Interviewer: The target is eukaryotic translation initiation factor 4E (eIF4E): MPGCDYSLFKDDIAPMWEDEKNKRGGRWLITLNKQQRRSDLDRFWLETLLCLIGESFDDYSDDVCGAVVNVRAKGDKIAIWTTECENREAVTHIGRVYKERLGLPPKIVIGYQSYADTATKSSSTTKNRFVV

The starting design is a 92-residue minibinder: NEREHRERFRRFLDRQPDFSPRLKRRIMRLYEAAVELGLRAYVNTGGDDDDDFGPEDYEPIPIEEFLSPLVIRMARAAPDGDFDPRFDRFRR

Predicted structure:
Amino acid sequence: MPGCDYSLFKDDIAPMWEDEKNKRGGRWLITLNKQQRRSDLDRFWLETLLCLIGESFDDYSDDVCGAVVNVRAKGDKIAIWTTECENREAVTHIGRVYKERLGLPPKIVIGYQSYADTATKSSSTTKNRFVV
Amino acid sequence: NEREHRERFRRFLDRQPDFSPRLKRRIMRLYEAAVELGLRAYVNTGGDDDDDFGPEDYEPIPIEEFLSPLVIRMARAAPDGDFDPRFDRFRR
């Protein structure tokens, strides 16, 4: 339903970037165009939730906070949120596994955005701290 | 309470006529894993097209209500209960 966010987060973590467990972290972001709502949204969201519930990131699964889907008329977004953007090894491992689980081809790149960098919220030009 | 939510979800699965016993077991393992991890589900309405973080008015929802539509999609994708092999917890 457009205008809605759906999320699943570990206990004691609010689904908000300002939470103590989220504010130093960031998210691996999947941006969908309007046409992908029909073809990709449900399957990517399901796979994202299976990664979270299944703890699919080995030792780095402890860095995962939750997952969010934003349903928007402009285009849907799916993300896995992690607790610390400076944990480079954890963040990059999570992103690599996540991309593979989504079945994305190598030429498609996904990016990780820290919440400190996105706090401006002034444009769609938020820098990626990492890409995979 | 948690027992009530668990039994509600089990009854939901039992009402699905095309779910095999293996699929139901795998879905119950998924539910139990989510509860064991302490996962909490939320919904937020009224988000703007330019706002990924929405207003602070999020509402908790029971985990079984969050999962129920997902398991219908899972059943379509993997009717024999064969989830992605990269999820070792759910392959058995």
């Amino acid at each position: 339903m457009p205008g809605c966010d759906y999320s699943l987060f570990k206990d004691d973590i609010a689904p908000m970037w300002e939470d103590e467990k989220n504010k130093r972290g960031g998210r691996w972001l999947i941006t969908l165009n309007k046409q992908q709502r029909r073809s990709d949204l449900d399957r990517f969201w399901l796979e994202t939730l299976l990664c979270l519930i299944g703890e699919s990131f080995d030792d780095y699964s402890d860095d995962v906070c939750g997952a969010v889907v934003n349903v928007r008329a402009k285009g849907d977004k799916i993300a896995i949120w992690t607790t610390e953007c400076e944990n480079r090894e954890a963040v990059t491992h999570i992103g690599r596994v996540y991309k593979e689980r989504l079945g994305l081809p190598p030429k498609i790149v996904i990016g990780y955005q820290s919440y400190a960098d996105t706090a401006t919220k002034s444009s769609s030009t938020t820098k990626n701290r990492f890409v995979v | 309470n948690e027992r009530e939510h668990r039994e509600r979800f089990r009854r939901f699965l039992d009402r699905q006529p095309d779910f095999s016993p293996r699929l139901k077991r795998r879905i119950m393992r998924l539910y139990e894993a989510a509860v064991e991890l302490g996962l909490r589900a939320y919904v937020n309405t009224g988000g703007d097209d330019d706002d990924d973080f929405g207003p602070e008015d999020y509402e908790p929802i029971p985990i079984e209500e969050f999962l129920s539509p997902l398991v219908i999609r899972m059943a379509r994708a993997a009717p024999d209960g064969d989830f992605d092999p990269r999820f070792d917890r759910f392959r058995r």

Where do they meet?

Designer: Binder residues 39 to 45 form a strand that pairs with the target's N-terminal strand. Two binder helices cover a hydrophobic helical patch, including target L46, L49, L50 and I53, while an acidic binder loop, residues 48 to 52, reaches target R27, R72, K74 and K77. All structures and outcomes here are computed, not measured, and real binding may differ.

Interviewer: Our reference is the best design so far, initially the start. Rate the binder mutations D52E/F53L/Y58I/R86A as positive, negative or null for affinity.

Designer: Null, by prediction. Loop residue E52 loses the salt bridges to target R27 and K77, and L53 leaves a largely aromatic cluster for target D5 and P15. I58 keeps only target P15, while A86 removes a positive charge near target R101. These loop contacts seem negotiable.

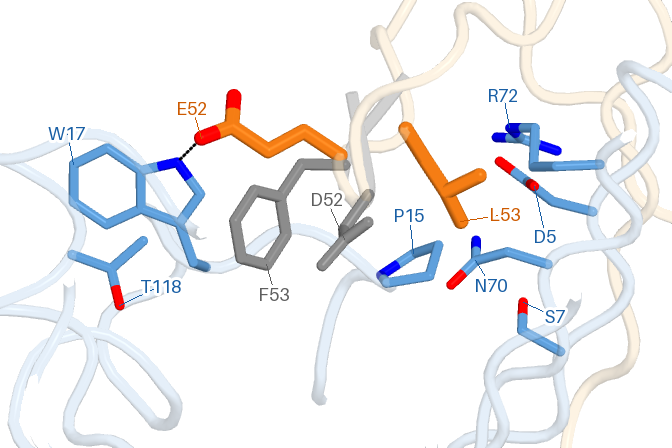
F53L and D52E near target D5, P15 and W17, with old side chains gray, new ones orange and target residues blue. Only one of the repeated predictions is pictured each time, with dashes for its possible hydrogen bonds; a bond that most other predictions lack is treated as absent in the text.

Interviewer: Is L37P/A41M/Y42F/Y58D a worse binder than the reference?

Designer: Yes, it is predicted to bind far worse. L37 rests against target I53 and E55, whereas proline hardly reaches I53 and may distort its own helix. On the strand, M41 gains target L8 and F42 keeps tyrosine's contacts. D58 loses target P15. I suspect proline, but it isn't tested alone.

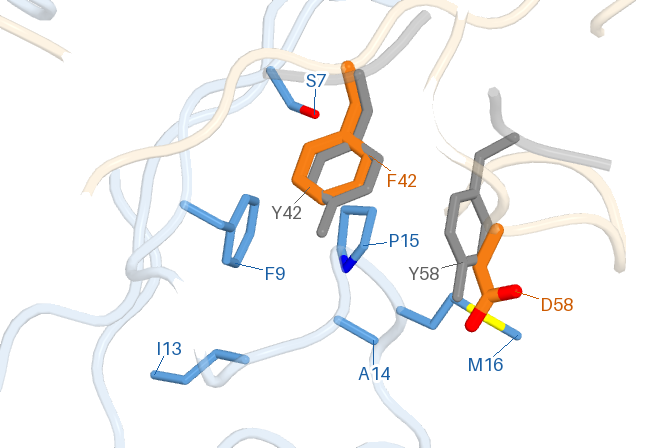
Y42F and Y58D near target S7, P15 and M16.

Interviewer: Would L37I/R40F/Y42M/Y58Q be a step backward?

Designer: Yes, modelled binding worsens. The strand keeps its backbone hydrogen bonds, but F40 cannot form arginine's salt bridge with target D11. M42 and Q58 both leave target P15, while I37 retains leucine's partners. Backbone pairing alone seems insufficient.

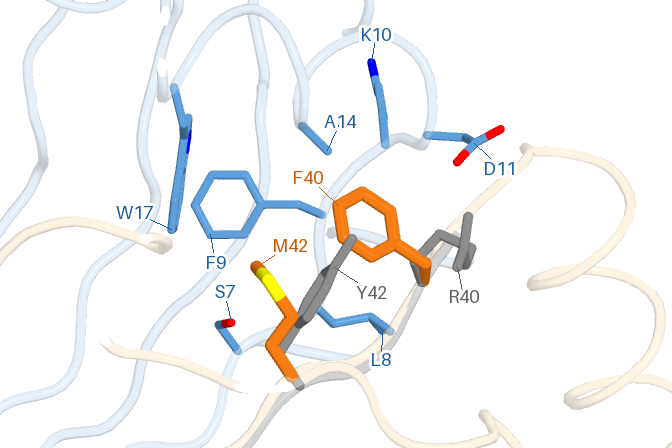
Y42M and R40F near target F9, D11 and W17.

Interviewer: Is the effect of D52E alone positive, negative or null?

Designer: Null, in the model. The longer acid keeps the salt bridge with target R27 but loses target K77 and N70. Exposed charge pairs compete with water, which may explain the indifference.

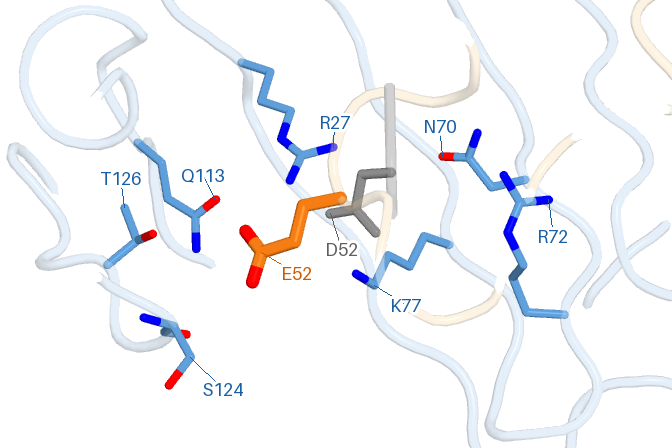
D52E near target R27, N70 and K77.

Interviewer: Would swapping the reference for D49G/D50Q/R86A/F87L improve our hit?

Designer: No, it's a predicted lateral move. The acidic loop lets go of target K74 and loses its hydrogen bonds to target R72 and N70. A86 again removes a charge near target R101, and L87 touches target L50 as phenylalanine does. That acidic loop appears to contribute little.

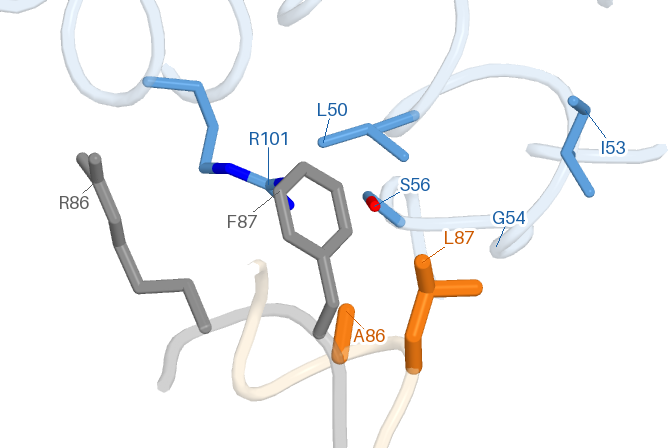
R86A and F87L near target L50 and R101, with the old binder laid onto the new pose.

Interviewer: Is A33I/V43Q/D52V/R73K likely to strengthen binding?

Designer: No, it's expected to be neutral. In the helices, I33 gains packing against target I53 and K73 forms a salt bridge with target D42. Q43 keeps the strand's contact with target Y6, while V52 detaches. Gains and losses may cancel, or all be small.

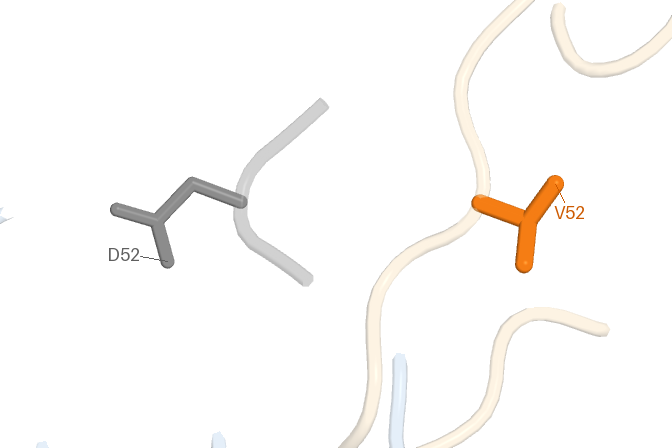
D52V, with the old binder laid onto the new pose and no target residue close enough to draw.

Interviewer: How would you rate R40M/D51N/F53D/L67V?

Designer: Strongly negative, says the prediction. M40 loses the salt bridge to target D11. D53 trades packing against target W17, W81 and Y115 for a salt bridge with R27. N51 loses its hydrogen bond to target R72, and V67 a faint helix contact. Losing R40 is a recurring suspect, though another acid in that loop could also hurt.

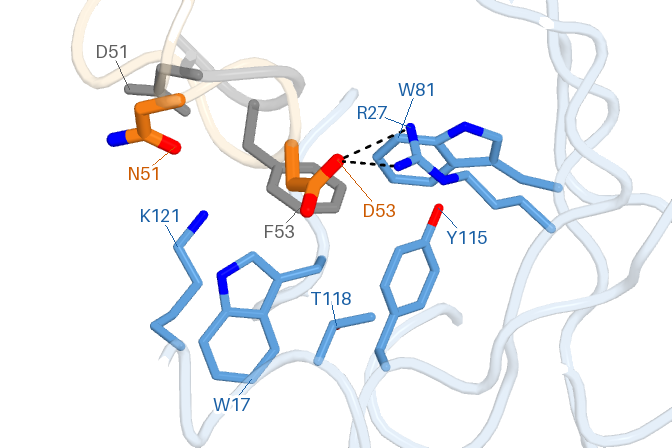
F53D and D51N near target W17, R27 and W81.

Interviewer: Does D84W make a worse binder?

Designer: No, computed binding is about the same. Tryptophan removes a negative charge near target E47 and lies against target L50, but binder F53, E56 and F90 each lose a contact. Extra bulk in this loop brings no apparent net benefit.

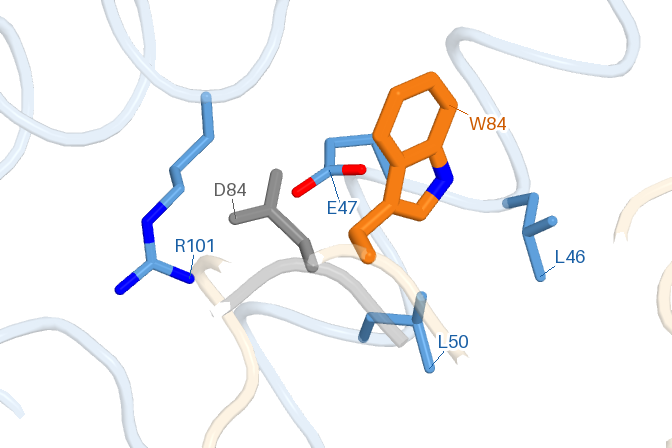
D84W near target E47 and L50.

Interviewer: Would N44L/G47A/D51R/F90L set us back?

Designer: No, it's a predicted step forward, and this candidate becomes the reference. L44 and A47 preserve the backbone bonds to target D5 and G3. R51 and L90 have no stable contacts, the acidic loop releases target R72 and K74, and binder P55 gains target M16. Leucine and alanine might steady the strand's end, but the contacts don't clearly explain the gain or single out one mutation.

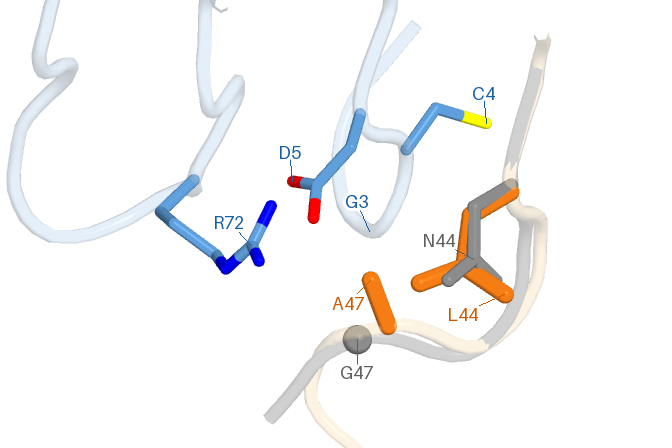
N44L and G47A near target G3, C4 and D5.

Interviewer: What sign does the effect of M74L have?

Designer: Positive, in the prediction, so it joins the reference. Both side chains pack from the binder's third helix against target L46. With the partner unchanged, I infer that branched, less flexible leucine fits this hydrophobic spot better.

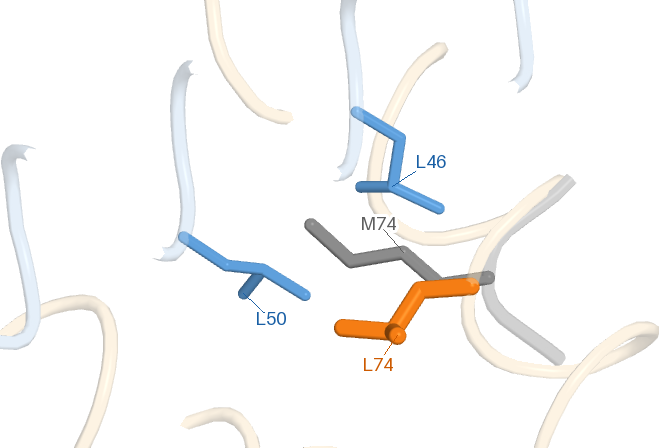
M74L near target L46 and L50.

Interviewer: Would switching to R40E/A41K/Y42A/R86Y be an improvement?

Designer: No, the model sees a major setback. E40 puts a negative charge beside target D11 and loses the backbone bond to target F9. A42 loses target P15 and the bond to S7, while K41 remains peripheral. Y86 gains target L50 and R101, but probably cannot offset the disrupted strand pairing.

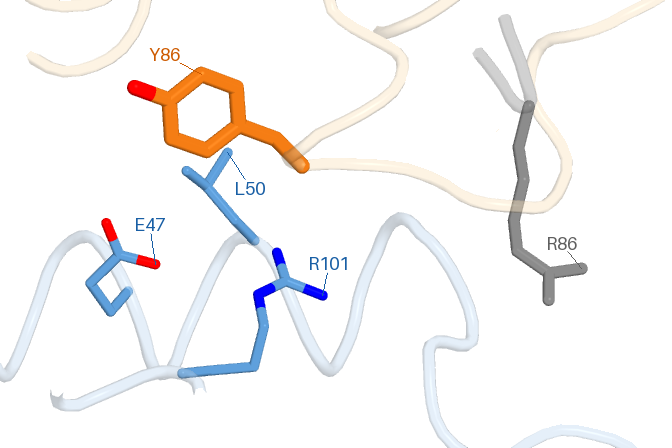
R86Y near target L50 and R101, with the old binder laid onto the new pose.

Interviewer: Is D48E likely to tighten binding?

Designer: No, the forecast is neutral. The reference's aspartate has no lasting contact, while glutamate reaches the backbone of target G3. A hydrogen bond from a flexible loop may barely repay the cost of ordering it.

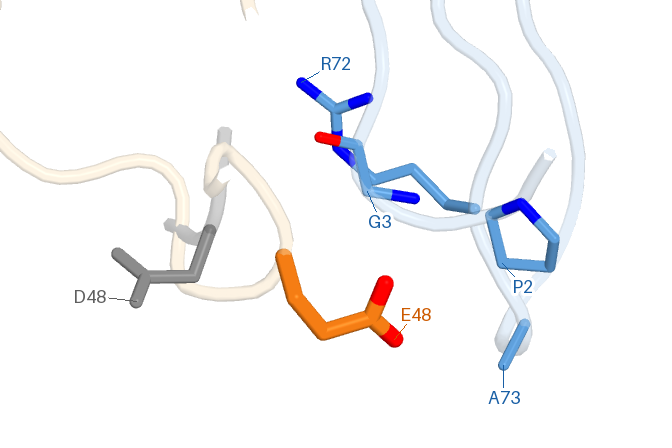
D48E near target G3 and R72.

Interviewer: Give D84L a rating for affinity.

Designer: Null, as modelled. In the current reference, D84 forms a salt bridge with target R101. Leucine gives that up without finding a partner, and binder R73 gains target L46. The bridge looks dispensable.

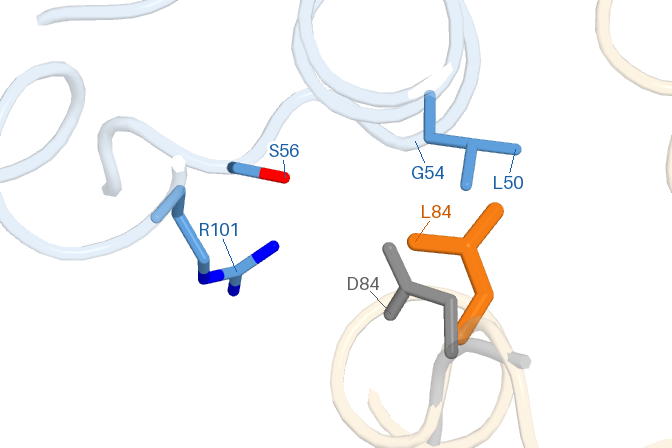
D84L near target L50 and R101.

Interviewer: Is the binder worse after L37F/G38L/P55L/L67E?

Designer: Yes, far worse by prediction, and the model cannot place it reliably, so the new contacts are unknown. In the reference, L37 touches target I53 and E55, G38 bonds to the backbone of target D11, P55 meets target M16, and L67 grazes target I53. Perhaps the turn into the strand needs glycine, or glutamate disturbs the helix packing.

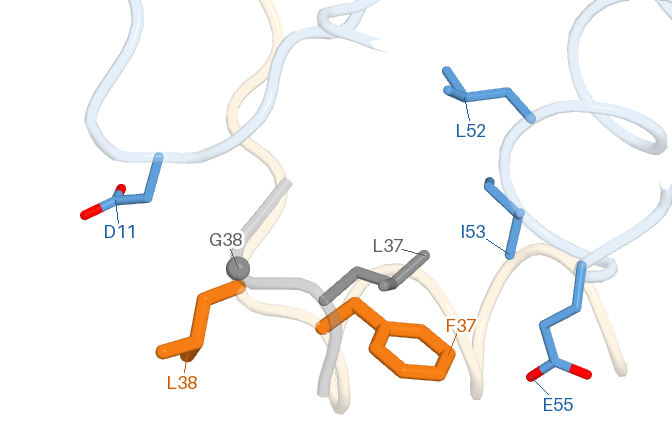
L37F and G38L near target D11, I53 and E55.

Interviewer: Is L37F/D49I/R86M/F87M a step backward?

Designer: Yes, expected binding weakens. F37 exchanges target I53 for K10, and binder L39 loses target L52. M87 leaves the hydrophobic patch, although M86 reaches target L50 and C51. I49 stays unengaged. Poorer coverage around target I53 is a plausible cause.

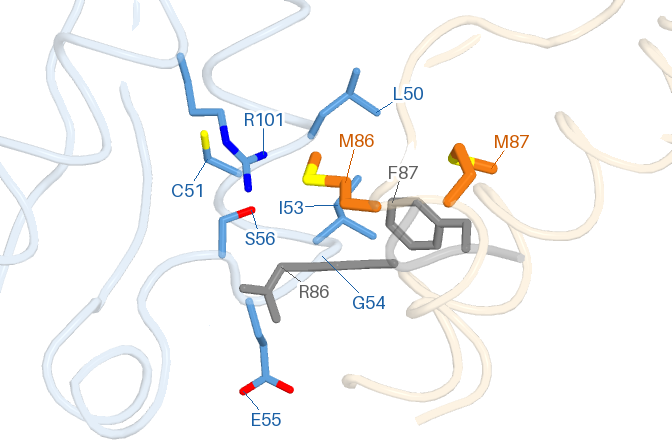
R86M and F87M near target L50, C51 and I53.

Interviewer: Is L74F positive, negative or null?

Designer: Negative, as computed. Phenylalanine still meets target L46, but neighboring binder L70 loses target L49. The ring may be too bulky for the helices to sit closely. With leucine also favored over methionine, shape seems to matter more than size.

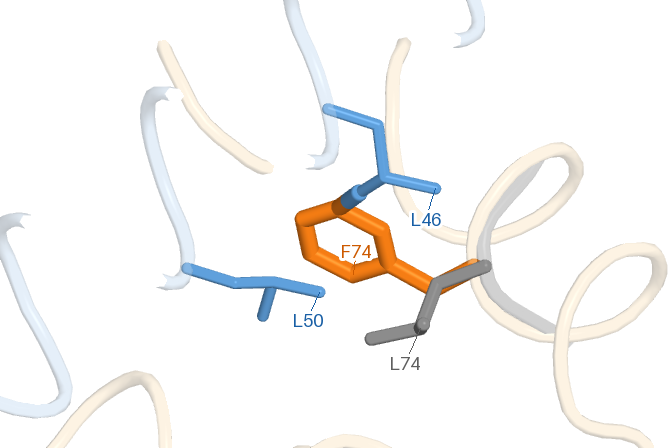
L74F near target L46 and L50.

Interviewer: Would replacing the reference with F87L improve things?

Designer: No, the predicted change is lateral. F87 covers target L50, I53 and G54, while leucine only brushes G54. That loop packing seems optional, which shifts suspicion toward L37F in the candidate containing F87M.

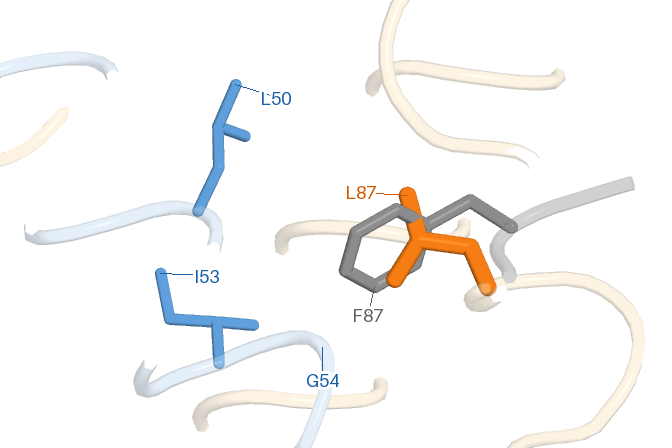
F87L near target L50, I53 and G54.

Interviewer: Should L30I strengthen binding?

Designer: No, it's probably neutral, going by the model. From the second helix, isoleucine keeps target I53 but loses L50. Retaining a similarly sized hydrophobic residue may be enough here.

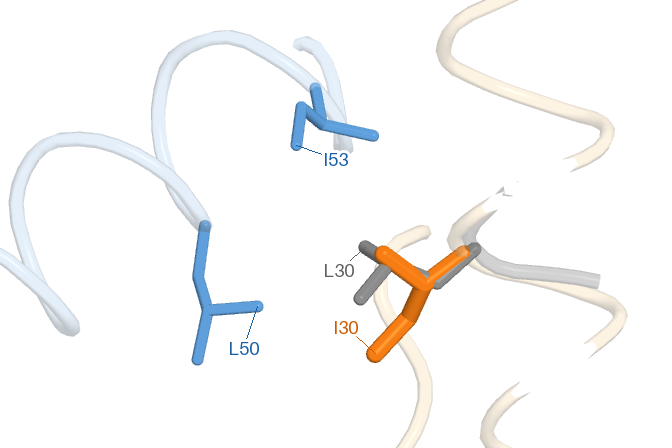
L30I near target L50 and I53.

Interviewer: Where do you rate L39V/Y42F/L74R/D84N?

Designer: Strongly negative for predicted affinity. L39 links the target's strand to its helix, and shorter valine loses target L52 and I53. R74 brings a charge against hydrophobic target L46. F42 keeps its contacts, N84 releases target R101, and binder R40 loses its bridge to target D11. V39 and R74 are the likeliest causes, though neither is isolated.

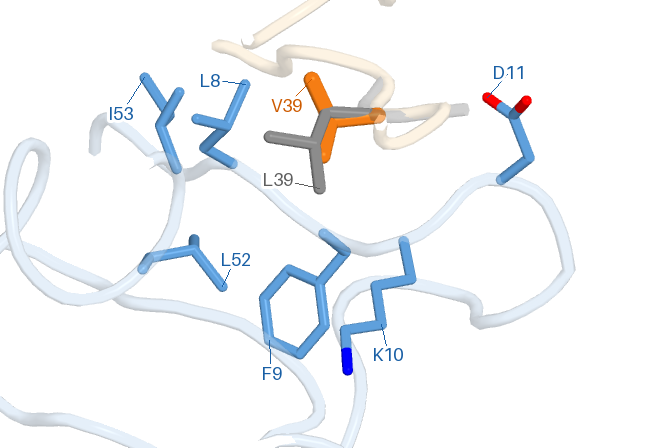
L39V near target L8, L52 and I53.

Interviewer: Which design comes out best overall?

Designer: The one carrying N44L/G47A/D51R/M74L/F90L, predicted to bind better than the start, with a confidently modelled interface: NEREHRERFRRFLDRQPDFSPRLKRRIMRLYEAAVELGLRAYVLTGADDDRDFGPEDYEPIPIEEFLSPLVIRLARAAPDGDFDPRFDRLRR

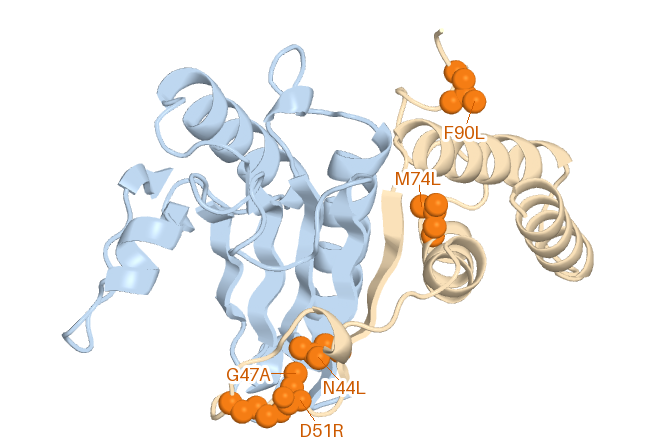
The whole final complex, with the target pale blue, the binder pale orange and side chains that differ from the start as orange spheres.

Interviewer: So what does this target want from a binder?

Designer: The predictions favor backbone pairing along target G3 to D11, supported by binder G38, positive R40 facing target D11, and tyrosine at 42 against target P15. They also favor aliphatic cover of the target helix: leucine at binder 37 and 39 around target I53, leucine or isoleucine at 30, and leucine at 74 against target L46, alongside binder F66 and L70 on target L49. The evidence for 37 to 42 comes from combined mutations, whereas 74 is tested alone.

The predictions argue against removing or reversing the charge at binder 40, shortening 39, putting proline or a ring at 37, and placing bulk or charge at 74. The acidic loop and positions 84 to 87 are more forgiving, and their individual contacts are expected to add little.